# Tuning a minibinder against a Chloroflexota single-stranded DNA-binding protein

The target is the single-stranded DNA-binding protein from a Chloroflexota bacterium.

Target sequence: MVNRVILVGRLTRDPEMVTTSKGTAIAKLRLATNFYSKDEDGNRVEDVQYLSLVAFGRLAEICREYLTRGRLIYAEGKLRTKEWDGKDGLRRYTTEVNLDQMHMIGPRPESADEPAAAVAEPVGAGV

Starting binder: SLEERQKERALLRLLRILRRFFARGGKEAARYMEKVSAVIIQFRSGMMALAEAQRHAAAFERKLQ

Here is the predicted structure of the unmutated complex.
């Protein structure tokens, strides 16, 4: 059986960190991926998907230490769908990527003296 | 295993190539990022053999020079 997800994309925000009752670190990530296609007229159309990623333990700590909004990463893992019942009585489904491998691709934004929305050489400016 | 290490090195090589195109910016670099990403996906999904992925990487590196 095969369940594998391979992603290259950018963080939309800093990692959200959670700790389990047993002390295990969890990093919750939101990754934007861009896909380009053409419509019937040949015009370039951009499709952006926002994916929820989860890392545990050591990998989560690495995510906390090194990842920030806008960072380009390679991520690999497995899809995991959780089901739960909402207060409205409806069955709800949440699909996340459980990470087992992550590589930082883009350079760390050097903007310690700038606001979070810095405009200097951001990852997308030269594209 | 030796094969697994060679595959990991090839992946890291392709990711460095992707980073270099990313750093260049511009329309042509964006097109190459799409091409490199397609090779990465085909290689990691098992649709492309190691030797073929290495040949693509070498070609991409020549374009970066």
């Amino acid at each position: 059986m095969v369940n594998r997800v391979i992603l290259v994309g950018r963080l939309t925000r800093d990692p959200e960190m959670v700790t389990t009752s047993k002390g295990t670190a969890i990093a919750k990530l939101r990754l934007a991926t861009n896909f380009y296609s053409k419509d019937e007229d040949g015009n370039r159309v951009e499709d952006v998907q926002y994916l929820s990623l989860v890392a545990f333990g050591r990998l989560a700590e690495i995510c906390r230490e090194y990842l920030t909004r806008g960072r380009l990463i390679y991520a690999e893992g497995k899809l995991r769908t959780k089901e739960w019942d909402g207060k409205d009585g409806l069955r709800r489904y949440t699909t996340e990527v459980n990470l087992d491998q992550m590589h930082m691709i883009g350079p760390r934004p050097e903007s310690a003296d700038e606001p979070a929305a810095a405009v200097a050489e951001p990852v997308g400016a030269g594209v | 295993s030796l094969e697994e290490r060679q595959k990991e090195r090839a992946l890291l090589r392709l990711l460095r190539i992707l980073r270099r195109f990313f750093a260049r910016g511009g329309k042509e670099a964006a097109r190459y990022m799409e091409k490199v990403s397609a090779v990465i996906i085909q290689f990691r999904s098992g649709m492309m053999a190691l030797a073929e992925a290495q040949r693509h990487a070498a070609a991409f590196e020549r374009k970066l020079q």

Every structure and binding outcome here comes from computational prediction, and none is measured.

## 1. G25->H and E34->Q

Binder G25 sits in a loop with no steady target contact, while E34, on helix 2, only grazes target Y36 and R44. The predicted binding outlook for G25->H with E34->Q is neutral, so the starting binder remains the working design.

H25 finds no lasting partner either, and Q34 just brushes target Y36. Neither position seems engaged enough in this design to matter much.

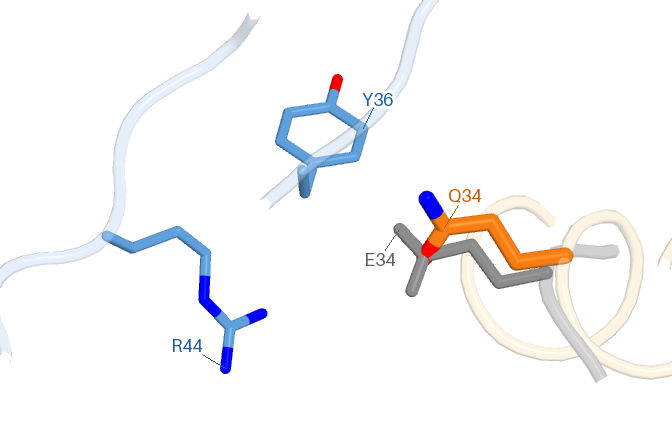
E34->Q near target Y36 and R44, with the old side chain in gray, the new one in orange and target residues in blue. Here and below, any dashes link polar atoms that lie close in one sampled model; some don't hold up in repeat predictions, and the text doesn't count them.

## 2. L18->V and S45->W

Binder L18, on helix 1, rests against target V8, and S45, on helix 2, lightly touches target I6. When you put L18->V and S45->W into the binder, predicted affinity falls, and both changes are dropped.

The variant has no reliable modelled pose. Valine may be too short to replace leucine, or tryptophan too bulky for serine's place, but the two effects can't be separated.

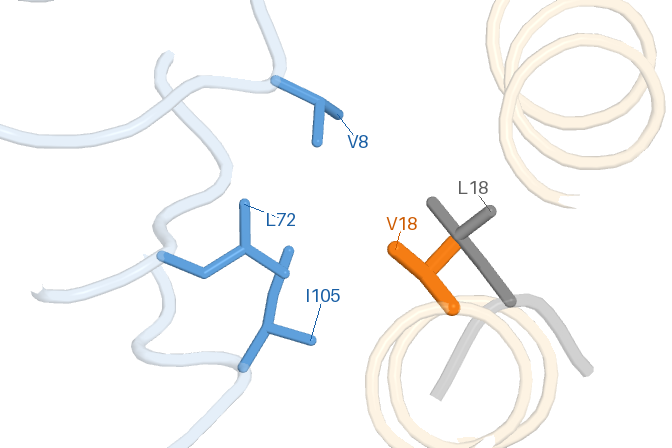
L18->V beside target V8, L72 and I105.

## 3. L12->M and R44->L

This variant combines L12->M and R44->L. Binder L12, on helix 1, leans on target H103, while binder R44, on helix 2, lies against target I6 and forms a salt bridge with target E76. The computed effect on binding is unfavorable, so the working design stays.

The binder can't be placed with confidence. Leucine has no charge to pair with target E76, which is a plausible cause, though the methionine may contribute.

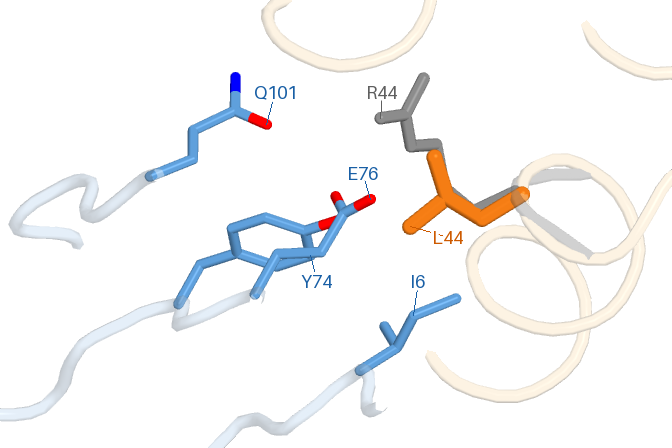
R44->L laid onto the earlier design's pose, with target I6, Y74, E76 and Q101.

## 4. F22->E and R44->F

Binder F22, on helix 1, contacts target R10 and L72, and binder R44 again starts with its bridge to target E76. For F22->E with R44->F, the predicted outlook is negative, and neither is kept.

There is no trustworthy pose to inspect. Both variants that remove the binder's R44 lose ground, suggesting that a hydrophobic side chain can't do its job, but each carries a second change.

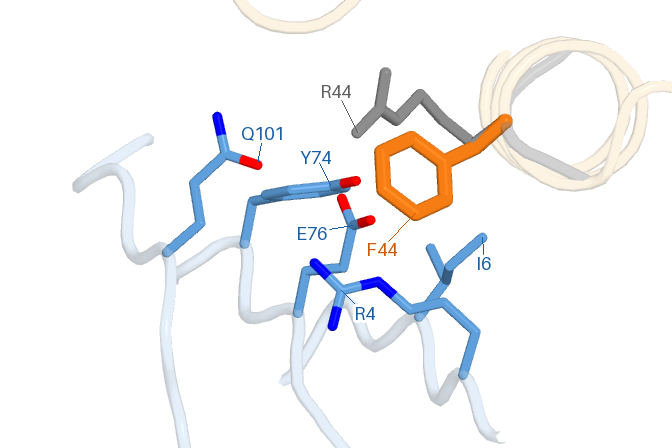
R44->F superimposed on the earlier design's pose, near target I6, Y74, E76 and Q101.

## 5. L11->F

Binder L11, on helix 1, sits against target Y74. Put in L11->F alone and the modelled affinity rises, making this the working design.

F11 touches both Y74 and H103 of the target. Nearby, binder L18 picks up target I105, while binder L12 eases off target H103. The larger, flat ring probably covers these aromatic target side chains better than leucine does.

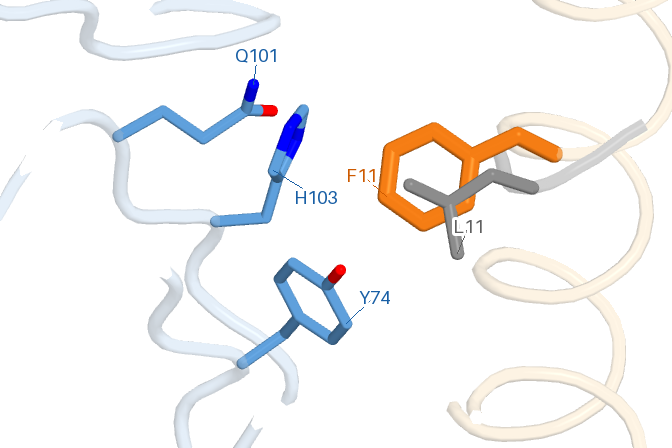
L11->F with target Y74, Q101 and H103.

## 6. L15->T and I41->V

Next come L15->T on helix 1 and I41->V on helix 2. In the working design, L15 nestles against target Y74 and H103, and I41 against target I6. The predicted effect on binding is unfavorable, and the pair is set aside.

No dependable pose emerges. Both changes trim hydrophobic side chains, and threonine adds a polar group and suits helices less well, so either could loosen the fit.

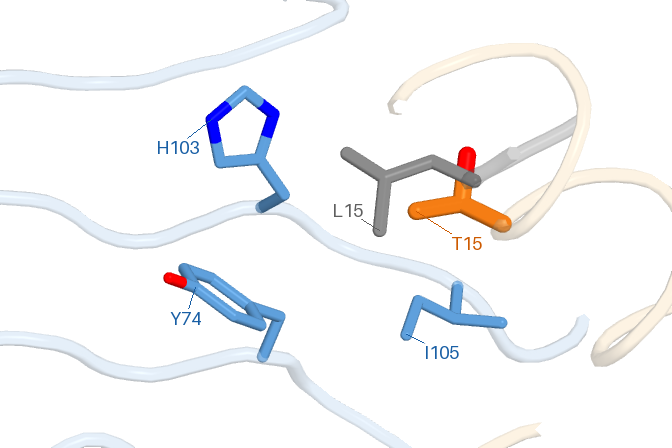
L15->T next to target Y74, H103 and I105.

## 7. R19->G and E34->Q

Binder R19, on helix 1, now hydrogen-bonds to the backbone of target M104 and lies along target I105. Binder E34 contacts target Y36 and forms a salt bridge with target R44. The predicted outlook for R19->G with E34->Q is strongly positive, and both enter the working design.

G19 only skims target I105, G106 and P107. Q34 stays against target Y36 and hydrogen-bonds to its backbone. Binder L18 and M33 gain contact with target L72, and binder A23 with target P107, while binder F22 leaves target G106 and P107.

Removing the long arginine may let helix 1 settle beside the target loop, while glutamine's amide can donate a hydrogen bond that glutamate cannot. E34->Q was part of a neutral pair in variant 1, which points toward the glycine, but the background differed and neither change is isolated.

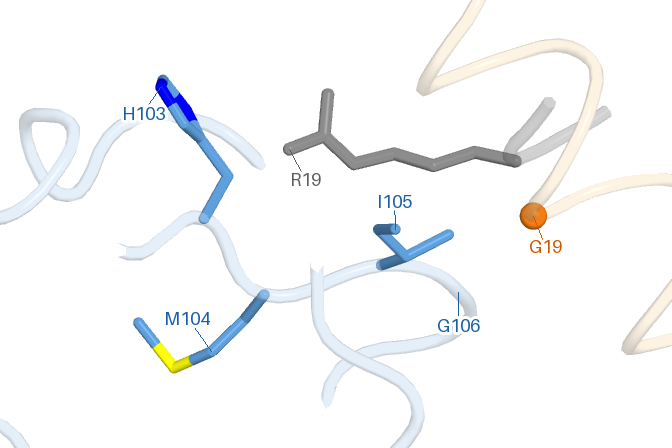
R19->G alongside target H103, M104, I105 and G106.

## 8. I40->M

Binder I40, on helix 2, presses against target Y74. With I40->M in the binder, predicted affinity falls sharply, so isoleucine stays.

M40 still reaches target Y74, but other contacts shift. Binder L18 trades target L72 for V8, binder R44 moves its packing from target Y74 to I6, and binder A23 loses target P107. Compact, branched isoleucine may seat the helices in a way that longer, flexible methionine does not.

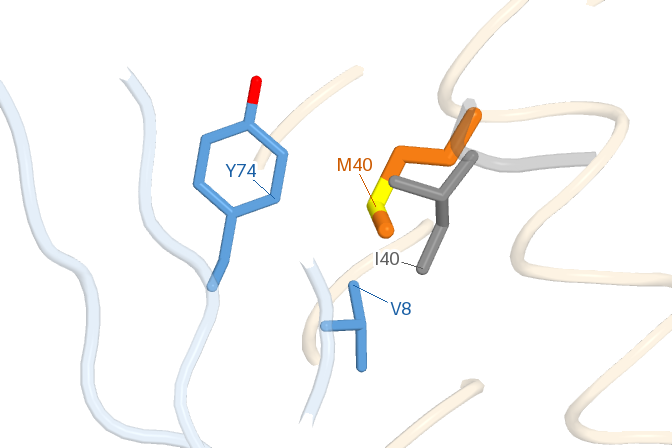
I40->M with target V8 and Y74.

## 9. G19->F

G19->F puts a ring where the binder only skims target I105, G106 and P107. Its computed effect on binding is strongly unfavorable, and glycine is retained.

F19 packs against all of those loop residues, and binder A30 and I41 gain target Y36 and I6, respectively. However, binder L18 loses target I105 and binder A23 loses target P107. Bulk at position 19 probably displaces the helix, which would also fit the result of removing arginine. A side chain can gain contacts while the design as a whole suffers.

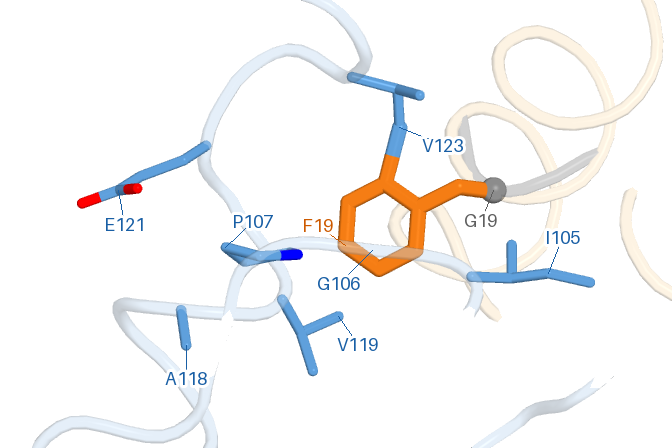
G19->F near target I105, G106 and P107, with the old binder laid onto the new pose.

## 10. I40->S and S45->A

On binder helix 2, I40 rests on target Y74 and S45 grazes target I6. The modelled outlook for I40->S with S45->A is strongly negative, leaving the working design unchanged.

S40 has no steady target contact, and A45 remains marginal. Binder R44 loses its hydrogen bond to target Y74 and binder A23 leaves target P107, although binder L18 gains target V8 and binder I41 gains target I6. The likelier cause is that small, polar serine leaves the tyrosine ring less covered.

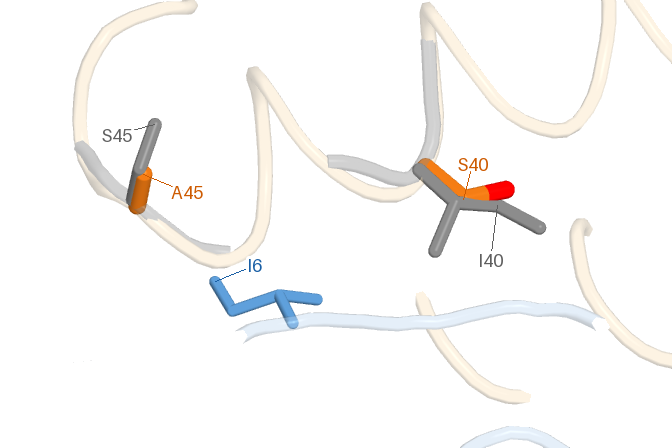
I40->S and S45->A with target I6, the old binder overlaid on the new pose.

## 11. E8->R and S45->G

Binder E8, on helix 1, has only a glancing contact with target H103, as binder S45 does with target I6. When you introduce E8->R and S45->G, expected affinity drops, and neither is carried forward.

R8 brushes target A125, G45 still grazes target I6, and binder R44 gains packing against that isoleucine. These contacts don't explain the loss. Glycine may destabilize helix 2, or the charge reversal may be costly.

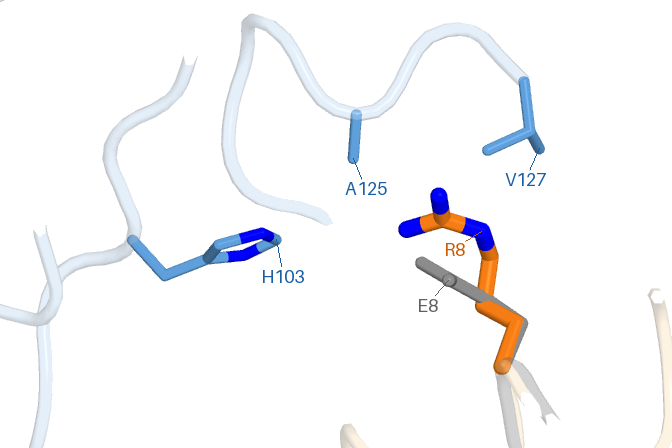
E8->R with target H103, A125 and V127, the old binder placed on the new pose.

## 12. F22->I

F22->I replaces the binder ring that lies against target R10 and L72. The predicted effect on binding is strongly unfavorable, so the change is dropped.

I22 keeps target L72 and adds I105, but no longer engages R10. Binder M33 loses target L72, while binder I41 gains target I6. A ring can lie along an arginine side chain, and isoleucine apparently offers no substitute for that interaction.

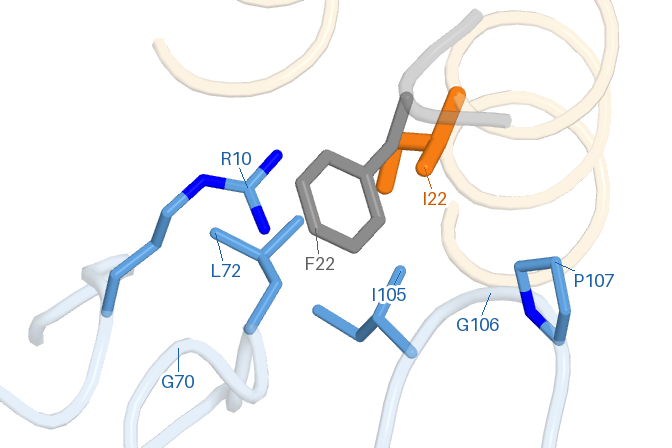
F22->I among target R10, L72 and I105.

## 13. L12->K and F22->D

Binder L12 now only brushes target H103, while binder F22 contacts target R10 and L72. For L12->K with F22->D, the predicted outlook is positive, and this becomes the working design.

D22 forms a salt bridge with target R10 and still touches target L72, whereas K12 remains peripheral. Binder I41 gains target I6, and binder A23 loses target P107. The new charge pair is the most plausible explanation, though lysine may also suit the edge of the interface better than leucine.

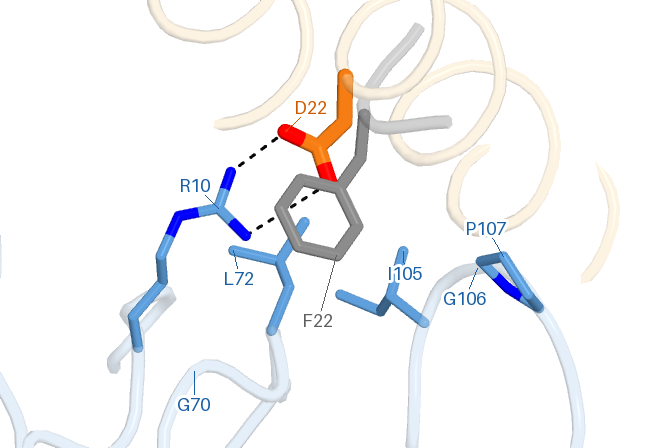
F22->D with target R10, L72 and the I105 to P107 stretch.

## 14. D22->W and S45->Q

Binder D22 pairs with target R10 and touches L72, and binder S45 sits at the fringe of target I6. Put in D22->W and S45->Q, and computed affinity falls. The working design stays.

W22 spreads over target R71, L72, I105 and G106 but leaves R10, while Q45 hardly engages target I6. The broader packing seems not to repay the lost salt bridge, although a cost from glutamine can't be excluded.

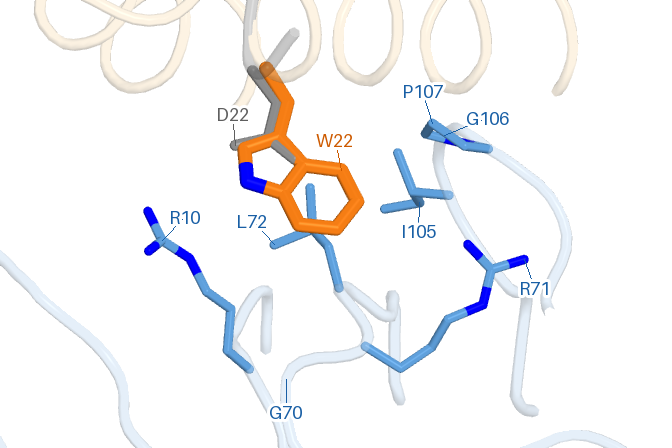
D22->W amid target R10, R71, L72, I105 and G106.

## 15. L15->I and D22->L

Here L15->I accompanies D22->L. Binder L15 contacts target Y74, H103 and I105, and binder D22 holds the bridge to target R10. The modelled effect on binding is strongly unfavorable, and both are discarded.

I15 keeps target Y74 and I105 but misses H103, and L22 keeps only target L72. Binder M33 loses target L72, and binder Q34 loses both target F35 and its hydrogen bond to the Y36 backbone. Branching close to the backbone may fit position 15 poorly, compounding the missing charge pair.

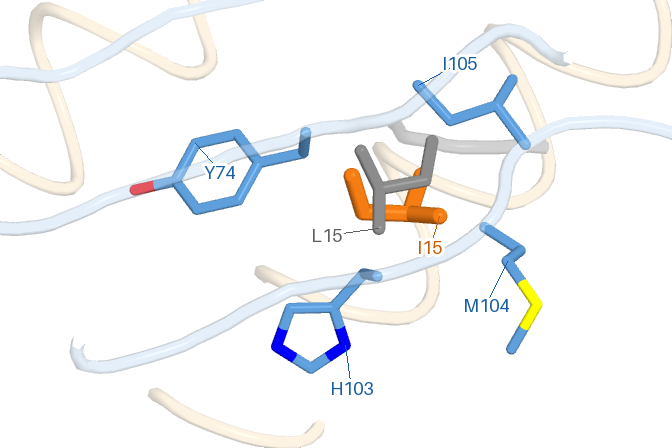
L15->I beside target Y74, H103, M104 and I105.

## 16. K27->P

Binder K27, near the start of helix 2, lies against target R44. The predicted outlook for K27->P is neutral, and the working design keeps lysine.

P27 makes no steady target contact, so the lysine's contact appears dispensable. Proline is often tolerated in a helix's first turn, which may explain why it costs so little here.

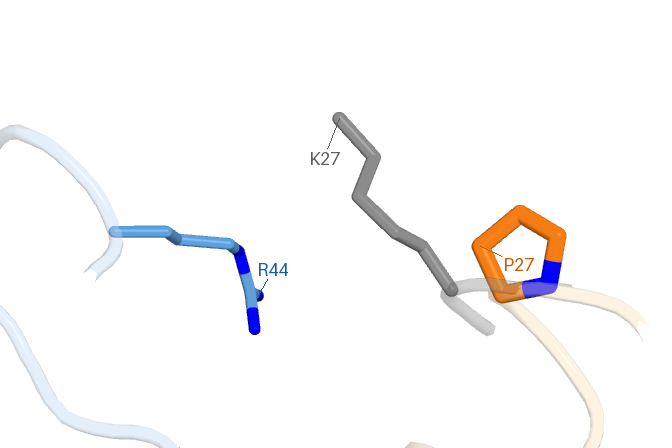
K27->P near target R44.

## 17. D22->L

Binder D22 bridges to target R10 and rests against target L72. When you make D22->L on its own, predicted affinity falls, so aspartate stays.

L22 retains target L72 without the salt bridge, while binder M33 loses target L72 and binder Q34 loses target F35. This isolates a preference for aspartate over leucine, probably through target R10. The drop is smaller than in variant 15, suggesting that L15->I carries its own cost.

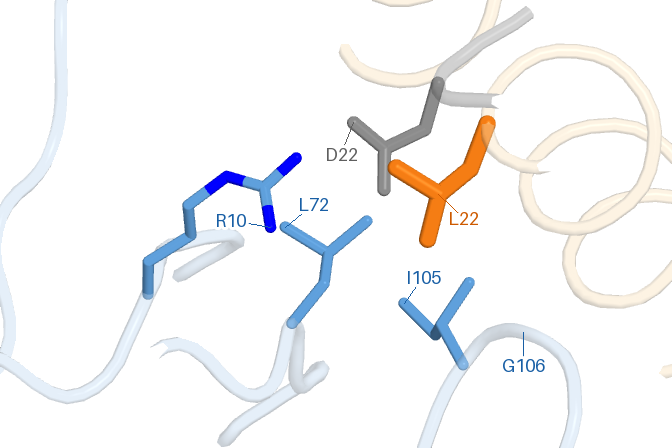
D22->L with target R10, L72, I105 and G106.

## The final design and what the predictions favor

The best design is variant 13, which carries L11->F, L12->K, R19->G, F22->D and E34->Q. It is predicted to bind far better than the start, with a confidently modelled interface.

Final binder: SLEERQKERAFKRLLRILGRFDARGGKEAARYMQKVSAVIIQFRSGMMALAEAQRHAAAFERKLQ

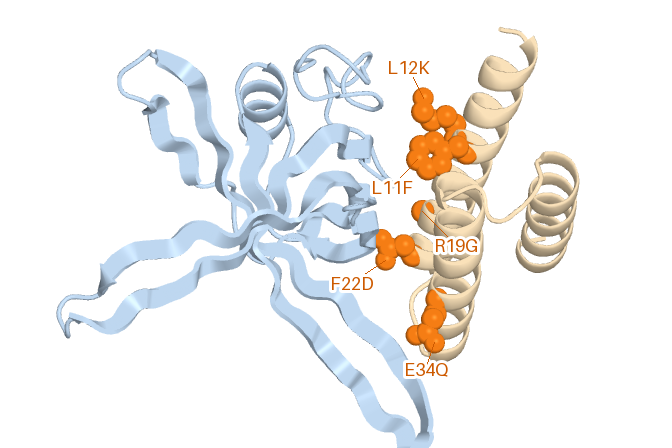
The whole final complex, with the target in pale blue, the binder in pale orange and side chains that differ from the start as orange spheres.

The predictions favor closely fitted hydrophobic side chains around target Y74, H103 and I105. On the binder, that means an aromatic ring at 11, leucine at 15 and isoleucine at 40, where even methionine is costly. Binder L18 and M33 cover target L72, and binder I41 covers target I6.

Around that core, they favor matched polar partners: aspartate at 22 for target R10, glutamine at 34 for the target Y36 backbone, and arginine at 44 for target E76, Y74 and Q101. Glycine fares best of the residues tried at 19, probably by leaving room for the target loop. The evidence for binder positions 18, 34, 41 and 44 is less certain because it comes only from paired changes.

The predictions argue against adding bulk at 19, shortening or reshaping the aliphatic core residues, and trading the salt bridges at 22 and 44 for more hydrophobic surface.